Scientist: The surface in question is a largely helical patch on bacterial 7,8-dihydroneopterin aldolase, covered by a nanobody.

Target sequence: MDKIVIDAIQFHGYHGVSVSERELGQKYEVDIKVGTTNGAFNLKTAGQKDDLKLTLDYAQVVDVVIEIGTQHSYQLFETLANKIAQSILHQFSATEVWVRVKKLSPPIEAEVNFAGVEIYRNKP

Starting nanobody: QVQLQESGGGLVQAGGSLRLSCAASGRDFDFLNMGWYRQAPGKERELVATISYAGRIKYADSVRGRFTIARDNAKNTVYLQMNSLNPEDTAVYYCNAVQPGAGYGSTEEYWGQGTQVTVSS

Computed backbone of the complex, before any changes:
């Protein structure tokens, strides 16, 4: 299935339960894949016809992710990911979305590239 | 389709207050960007305030500090609290809802019928 892919959308967010996470925040990265079976866009036909009306405006998707990630402070990155997924499904009439949320400076002593969650949501 | 109905307009003396309401019918109100615009006689319609689906608020400079926009997702309603009104605020006030449309760069907009606000000196 063809998908619009947006990798590493970055913003400063205040999600988590620790004082440092909620008061100081950190950099987040969010990866998105958006697909449709019966939705408002058709990537195969859009590519065949060079038709702007059949594709998704990925800049608008980026705006949604940044708005949710910066306007709210959630305790769980599962909640952040779910809010992003539901907003994309409803605002763009997409049928499926993959969302990966990454904390780039998780408050742990071990050195990791990130801690995060990856979810899949769909709309029948 | 989204249908919007404004209420709360009327005549008020300068310095007074009014609260406008805009009730939305339909589903997915929680995901709409909402706003208030106004149009005085002989003038172009102008932005007053917006509130995004996530709560980000913007105001026109002419109303900053005097007007407050808020939304109540449980009631599918957006409000405009207007304080310290002056005659220059006299206009028809319109509720607006916006979401992405089909295709690149497109948007779908919905407008109410408007409610008259008249501020006497």
């Amino acid at each position: 299935m063809d998908k619009i892919v947006i990798d590493a959308i970055q913003f400063h967010g205040y999600h988590g339960v620790s004082v440092s996470e909620r008061e100081l925040g950190q950099k987040y990265e969010v990866d998105i894949k958006v697909g449709t079976t019966n939705g408002a866009f058709n990537l195969k036909t859009a590519g065949q016809k060079d038709d702007l009306k059949l594709t998704l405006d990925y800049a608008q998707v980026v705006d949604v992710v940044i708005e949710i990630g910066t306007q709210h402070s959630y305790q769980l990155f599962e909640t952040l990911a779910n809010k992003i997924a539901q907003s994309i499904l409803h605002q763009f009439s997409a049928t499926e979305v993959w969302v990966r949320v990454k904390k780039l400076s998780p408050p742990i002593e071990a050195e990791v590239n990130f801690a995060g969650v990856e979810i899949y949501r769909n709309k029948p | 389709q989204v249908q919007l109905q404004e209420s709360g307009g009327g005549l008020v003396q300068a310095g007074g207050s009014l609260r406008l309401s805009c009730a939305a019918s339909g589903r997915d109100f929680d995901f709409l960007n909402m706003g208030w615009y106004r149009q005085a006689p002989g003038k172009e319609r102008e932005l007053v305030a917006t509130i995004s689906y996530a709560g980000r608020i913007k105001y026109a400079d002419s109303v900053r500090g005097r007007f407050t926009i808020a939304r109540d997702n449980a009631k599918n309603t957006v409000y405009l609290q207007m304080n310290s009104l002056n005659p220059e605020d006299t206009a028809v006030y319109y509720c607006n809802a916006v979401q992405p449309g089909a295709g690149y760069g497109s948007t779908e907009e919905y407008w109410g019928q408007g409610t008259q606000v008249t501020v006497s000196s």

Colleague: Numbering runs sequentially along each chain, not by an antibody scheme. The binder's CDR1 lies near the target's His90, CDR2 around Glu67, and CDR3 between Phe92 and Leu52. All structures and binding outcomes here are computed, not measured.

Scientist: Each step alters the template, the best design so far. In the binder's CDR3, Tyr104 touches the target's Leu52 and Asp57, with a backbone hydrogen bond to Leu52, while Ser106 grazes Gln60. Do Y104H and S106Q make it stick better?

Colleague: No, predicted binding is worse. No reliable pose emerges, and the two swaps' effects can't be separated.

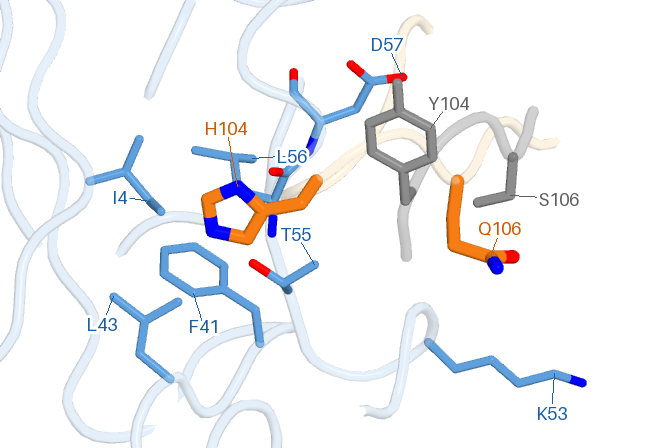
Y104H and S106Q overlaid on the template's pose near target Lys53, Thr55 and Asp57, with old side chains gray, new ones orange and target residues blue. The close-ups each come from a single predicted structure, whose polar contacts are dashed; the discussion ignores those that don't recur across predictions.

Scientist: Say what Y104R alone does to that contact with Leu52 and Asp57.

Colleague: It loosens the modelled interaction, leaving the placement uncertain. A flexible, charged chain may be a poor substitute for a ring against leucine.

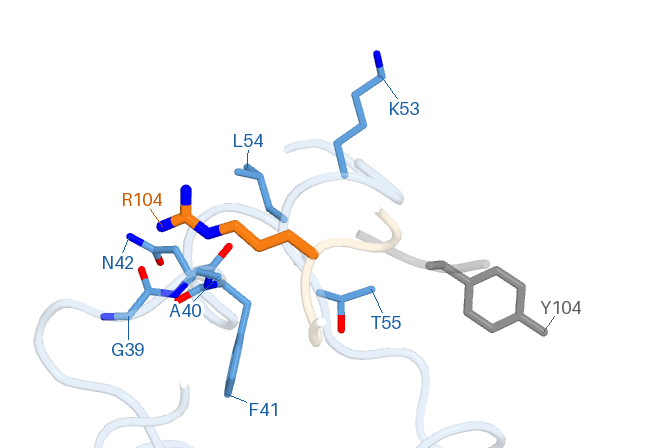
Y104R overlaid on the template's pose, with target Phe41, Lys53 and Thr55.

Scientist: The binder's Pro100, in CDR3, rests against the target's Gln91 and Phe92. What is your estimate for P100R?

Colleague: It strengthens binding, by this estimate. Arg100 keeps those contacts, reaches Val64 and hydrogen-bonds to Gln60 and Gln91, probably because it offers length and donors that proline lacks. The binder's Ala102 also gains contacts with Ala40, Phe41 and Asp57, while Gly105 loses its backbone bond to Asp57. P100R enters the template.

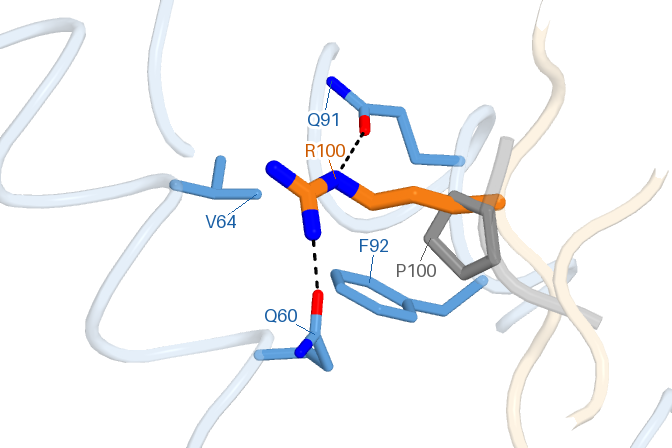
P100R with target Gln60, Val64, Gln91 and Phe92.

Scientist: In CDR1, Phe31 lies against the target's Gln86, Ser87, His90 and Gln91; Tyr104 now touches Thr55 too. Do F31S and Y104W improve binding?

Colleague: No, predicted binding is far worse, with no dependable pose. One ring disappears and another grows, so either could be responsible.

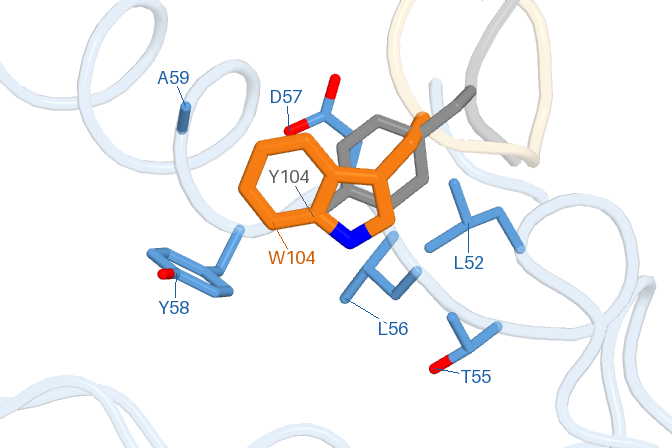
Y104W with target Leu52, Thr55 and Asp57.

Scientist: What does Y104F do to the ring's hold on Leu52, Thr55 and Asp57?

Colleague: Nothing notable; the modelled interaction holds. Phe104 touches all three, though without the backbone bond to Leu52. The hydroxyl seems dispensable. The template keeps tyrosine.

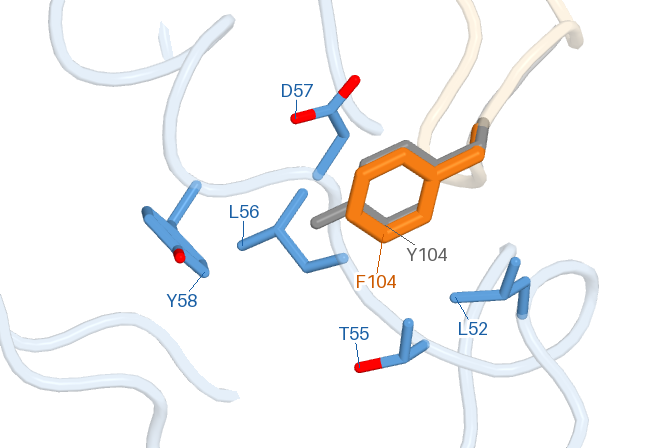
Y104F with target Leu52, Thr55 and Asp57.

Scientist: CDR2's Tyr53 covers the target's Val64, Glu67, Ile68 and Gln91. Does Y53N strengthen, weaken or preserve binding?

Colleague: It weakens it greatly, by this estimate, and the binder finds no clear position. Small, polar asparagine probably can't cover the hydrophobic valine and isoleucine.

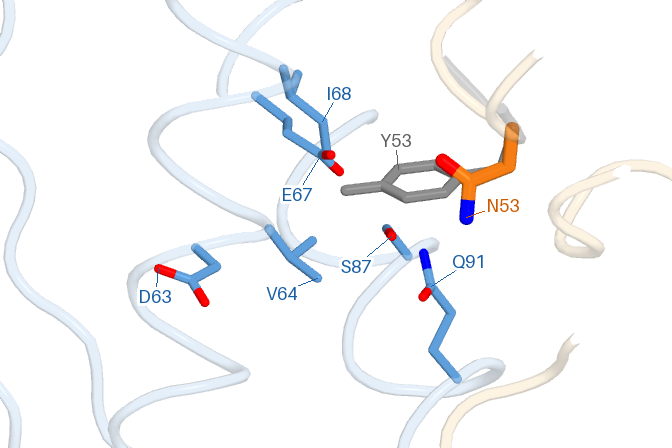
Y53N with target Val64, Glu67, Ile68 and Gln91.

Scientist: CDR3's Ala102 meets the target's Ala40 and Phe41 and bonds backbone to backbone with Asp57. Does A102Y help it stick?

Colleague: No, binding is expected to be worse, and the pose is unresolved. Where the backbones approach so closely, there may be no room for a ring.

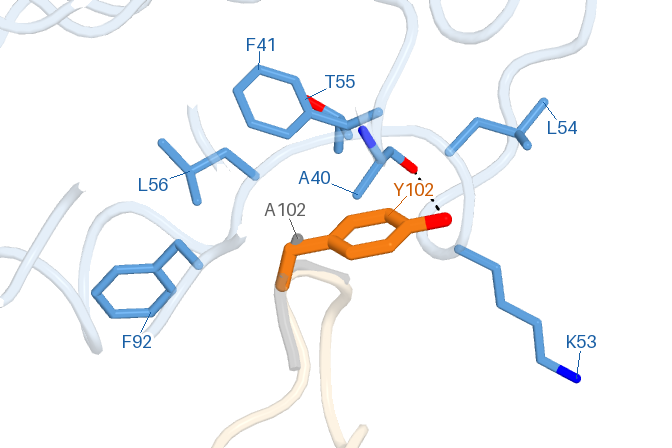
A102Y with target Ala40, Phe41 and Thr55.

Scientist: CDR2's Arg56 leans on the target's Gln71, and CDR3's Gly103 skims Leu52, Lys53, Thr55 and Asp57. Say what R56Y with G103R does.

Colleague: The pair sharply loosens the predicted interaction, leaving no trustworthy pose. Losing a charge near Glu67 or crowding the glycine's position could each contribute.

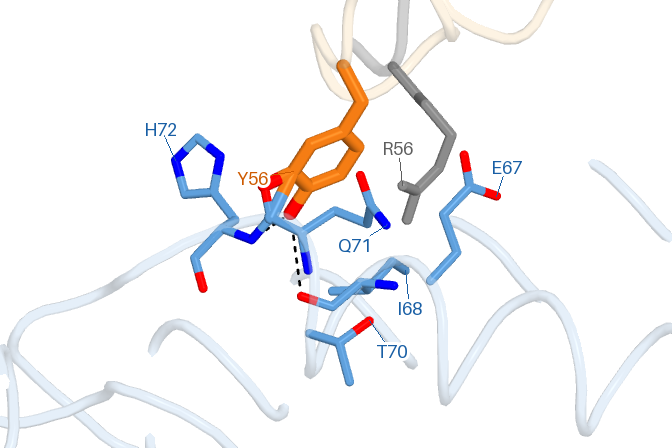
R56Y with target Glu67, Thr70 and Gln71.

Scientist: What is your estimate for Y104R on this template, where the tyrosine meets Leu52, Thr55 and Asp57?

Colleague: Predicted binding weakens again, without a settled pose. The nearby negative charge of Asp57 apparently doesn't make up for the lost ring.

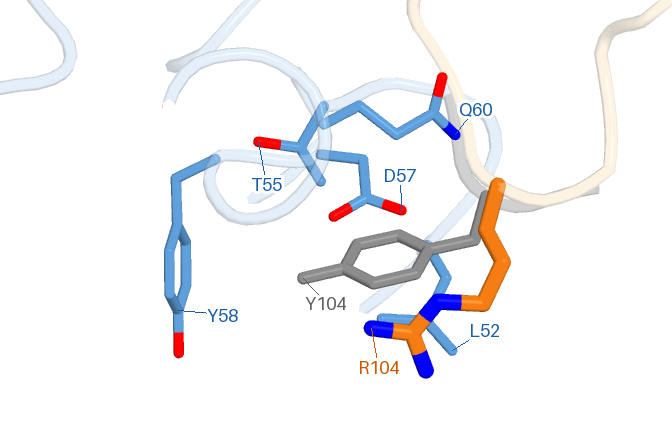
Y104R with target Leu52, Thr55, Asp57 and Gln60.

Scientist: CDR2's Ala54 touches the target's Glu67 and Gln71, and its backbone bonds to His72. Does A54H improve binding when Y104R also replaces the ring beside Leu52?

Colleague: No, computed binding is far worse, with no credible placement. The drop exceeds that for Y104R alone, suggesting histidine crowds a snug site, though A54H isn't tried by itself.

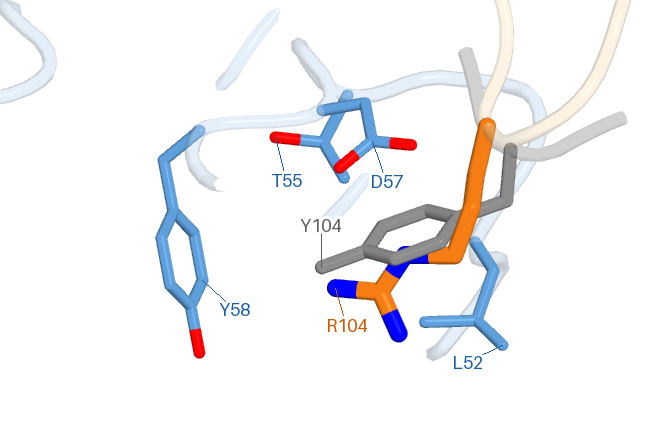
Y104R with target Leu52, Thr55, Asp57 and Tyr58.

Scientist: The binder's Arg100 bonds to Gln60 and Gln91 and lies against Val64 and Phe92. What does R100H do?

Colleague: It loosens the predicted interaction, and the pose becomes doubtful. Histidine can form hydrogen bonds, but its rigid ring may not present them at a suitable angle.

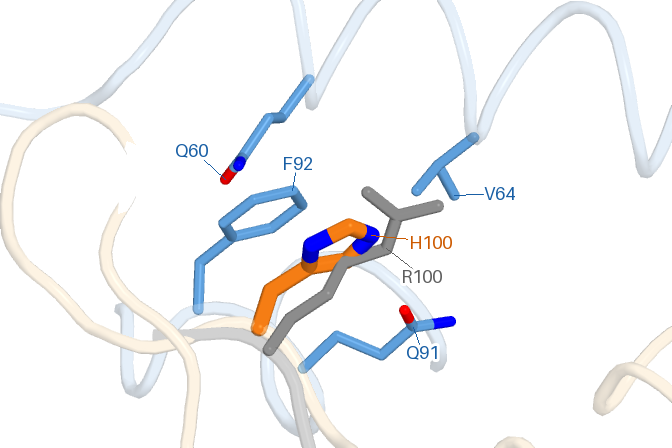
R100H with target Gln60, Val64, Gln91 and Phe92.

Scientist: And your estimate for R100N with Y104F, replacing that same arginine and the tyrosine beside Leu52, Thr55 and Asp57?

Colleague: They preserve binding, by this estimate. Asn100 still bonds to Gln91 and touches Phe92, while Phe104 retains Leu52 and Asp57. The binder's Ala102 loses Phe41 and its Asp57 bond, but the backbones of Gly105 and Ser106 bond to Asp57 and Gln60, respectively. That may compensate for the shorter side chain. The template stays.

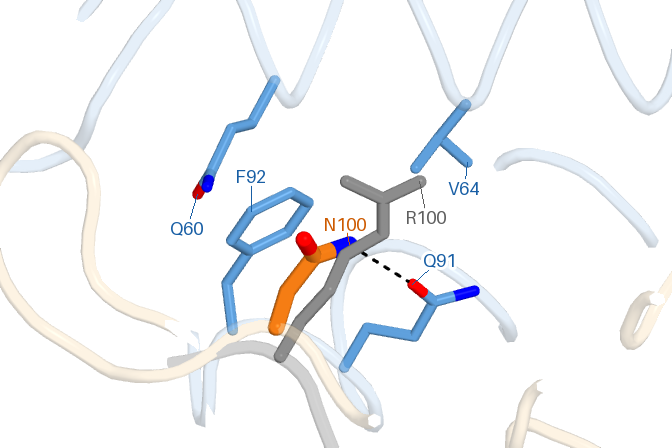
R100N with target Gln60, Val64, Gln91 and Phe92.

Scientist: Does F31S alone, replacing the ring against Gln86, Ser87, His90 and Gln91, make the binder stick better?

Colleague: No, predicted binding is far worse, and no convincing pose remains. Serine is probably too small to span that helix face. This could account for the earlier result with Y104W, so tryptophan's own effect stays unknown.

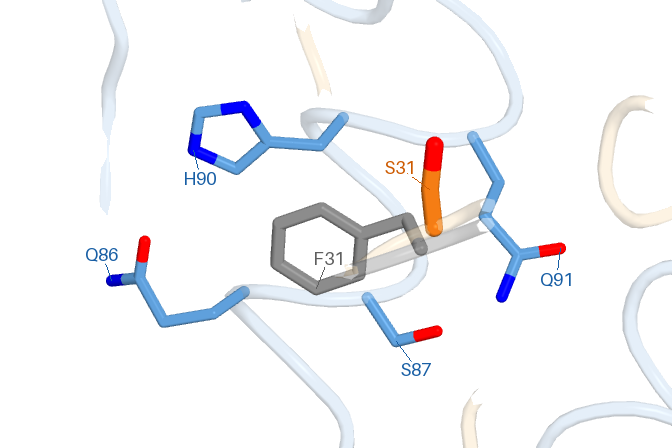
F31S overlaid on the template's pose, with target Gln86, Ser87, His90 and Gln91.

Scientist: CDR2's Gly55 just brushes the target's Gln71, and Tyr104 still meets Leu52, Thr55 and Asp57. Say what G55S with Y104F does.

Colleague: Nothing notable; the computed interaction holds. Ser55 only grazes Gln71 and His72, likely too lightly to matter, and Phe104 behaves as it does alone. Neither is kept.

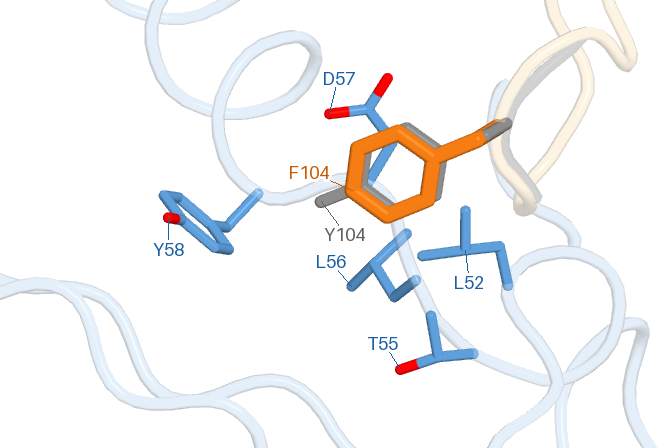
Y104F with target Leu52, Thr55, Leu56 and Asp57.

Scientist: Tyr53 covers Val64, Glu67, Ile68 and Gln91, while CDR3's Gly101 hardly reaches Gln91 and Phe92. What is your estimate for Y53F with G101K?

Colleague: They strengthen predicted binding, and both join the template. Phe53 keeps Val64, Glu67 and Ile68 but gives up Gln91; Lys101 remains marginal. A less polar ring may suit this patch, but the contacts don't explain the gain or show which swap supplies it.

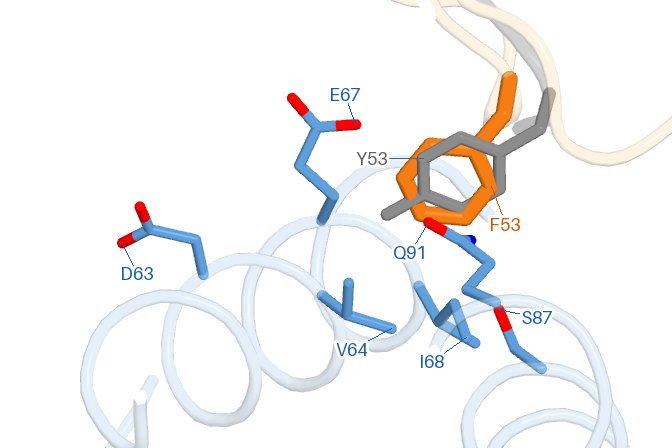
Y53F with target Val64, Glu67, Ile68 and Gln91.

Scientist: In CDR2, Ser52 hydrogen-bonds to the target's Glu67, and Arg56 now bonds to Thr70 and touches Gln71. Do S52Y and R56Q improve binding?

Colleague: No, modelled binding is worse. Tyr52 scarcely meets Glu67, and Gln56 loses Thr70, though it touches Gln71 and makes a backbone bond there. The binder's Arg100 gains a salt bridge to Glu67, apparently too little to offset the combined losses.

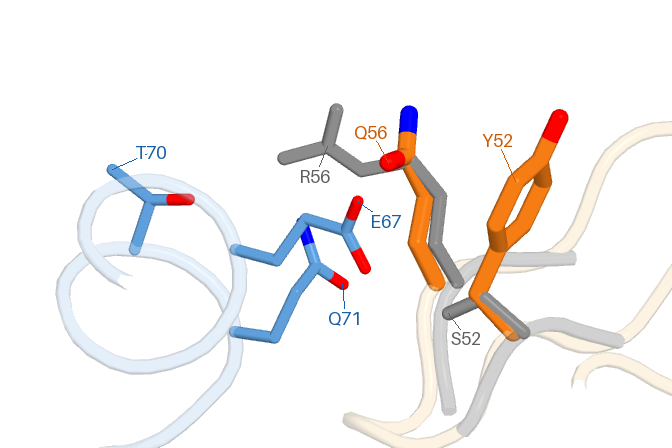
S52Y and R56Q with target Glu67, Thr70 and Gln71.

Scientist: Phe31 currently touches Ser87, His90 and Gln91, while CDR3's Gln99 has no lasting target contact. What do F31Y and Q99R do?

Colleague: They tighten the predicted interaction, and the template takes both. Tyr31 adds Gln86 to those contacts, Arg99 still has no steady partner, and Arg100 forms a salt bridge with Glu67. A hydroxyl-bearing ring may suit this polar surface, or Arg99 may act indirectly; neither swap is isolated.

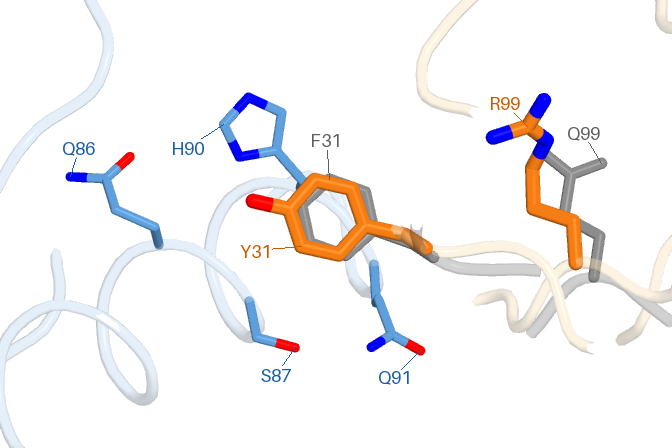
F31Y and Q99R with target Gln86, Ser87, His90 and Gln91.

Scientist: Ser52 bonds to Glu67; Arg100 pairs with it too, bonds to Gln60 and Gln91, and touches Val64 and Phe92. Your estimate for S52I with R100I?

Colleague: They weaken binding greatly, by this estimate. Ile52 merely touches Glu67, Ile100 keeps only Gln91 and Phe92, and the binder's Phe53 loses Glu67. Isoleucine side chains can't form hydrogen bonds or salt bridges, so the pair probably leaves the target's polar groups poorly partnered.

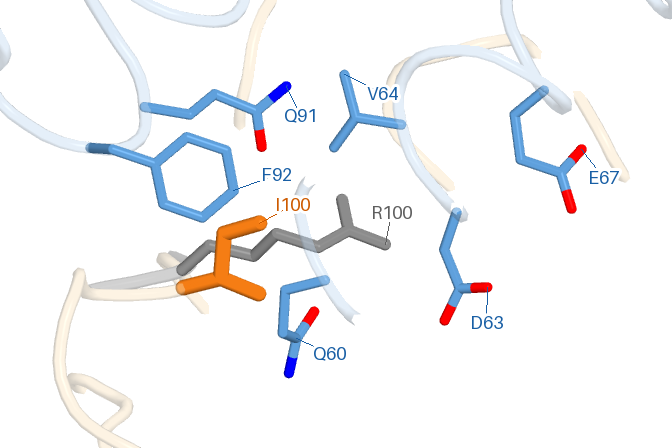
R100I with target Gln60, Val64, Glu67, Gln91 and Phe92.

Scientist: Which design comes out best overall?

Colleague: The template carrying F31Y, Y53F, Q99R, P100R and G101K. Its predicted binding is far better than the starting design's, with moderate confidence in the interface.

Final nanobody: QVQLQESGGGLVQAGGSLRLSCAASGRDFDYLNMGWYRQAPGKERELVATISFAGRIKYADSVRGRFTIARDNAKNTVYLQMNSLNPEDTAVYYCNAVRRKAGYGSTEEYWGQGTQVTVSS

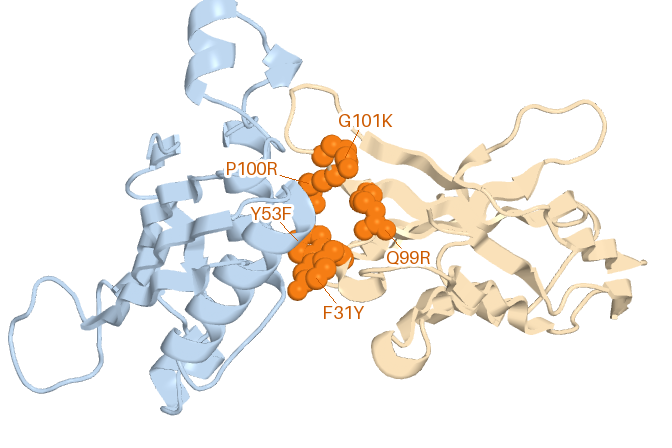
The final complex, with the target pale blue, the binder pale orange and the changed side chains as orange spheres.

Scientist: So what does this target want from a binder?

Colleague: The predictions favor aromatic rings at three binder positions: 31 against the target's Ser87, His90 and Gln91, 53 over Val64 and Ile68, and 104 beside Leu52. At 100 they favor a polar side chain that bonds to Gln91, with arginine also reaching Gln60 and Glu67, although asparagine holds alongside Y104F. They favor keeping Ser52 and Arg56 as partners for Glu67, on evidence from paired swaps, and small residues at 102 and probably 54, where the backbone bonds to the target. They disfavor small polar replacements at 31 or 53, arginine at 104, histidine at 100, and replacing both Ser52 and Arg100 with hydrophobic side chains.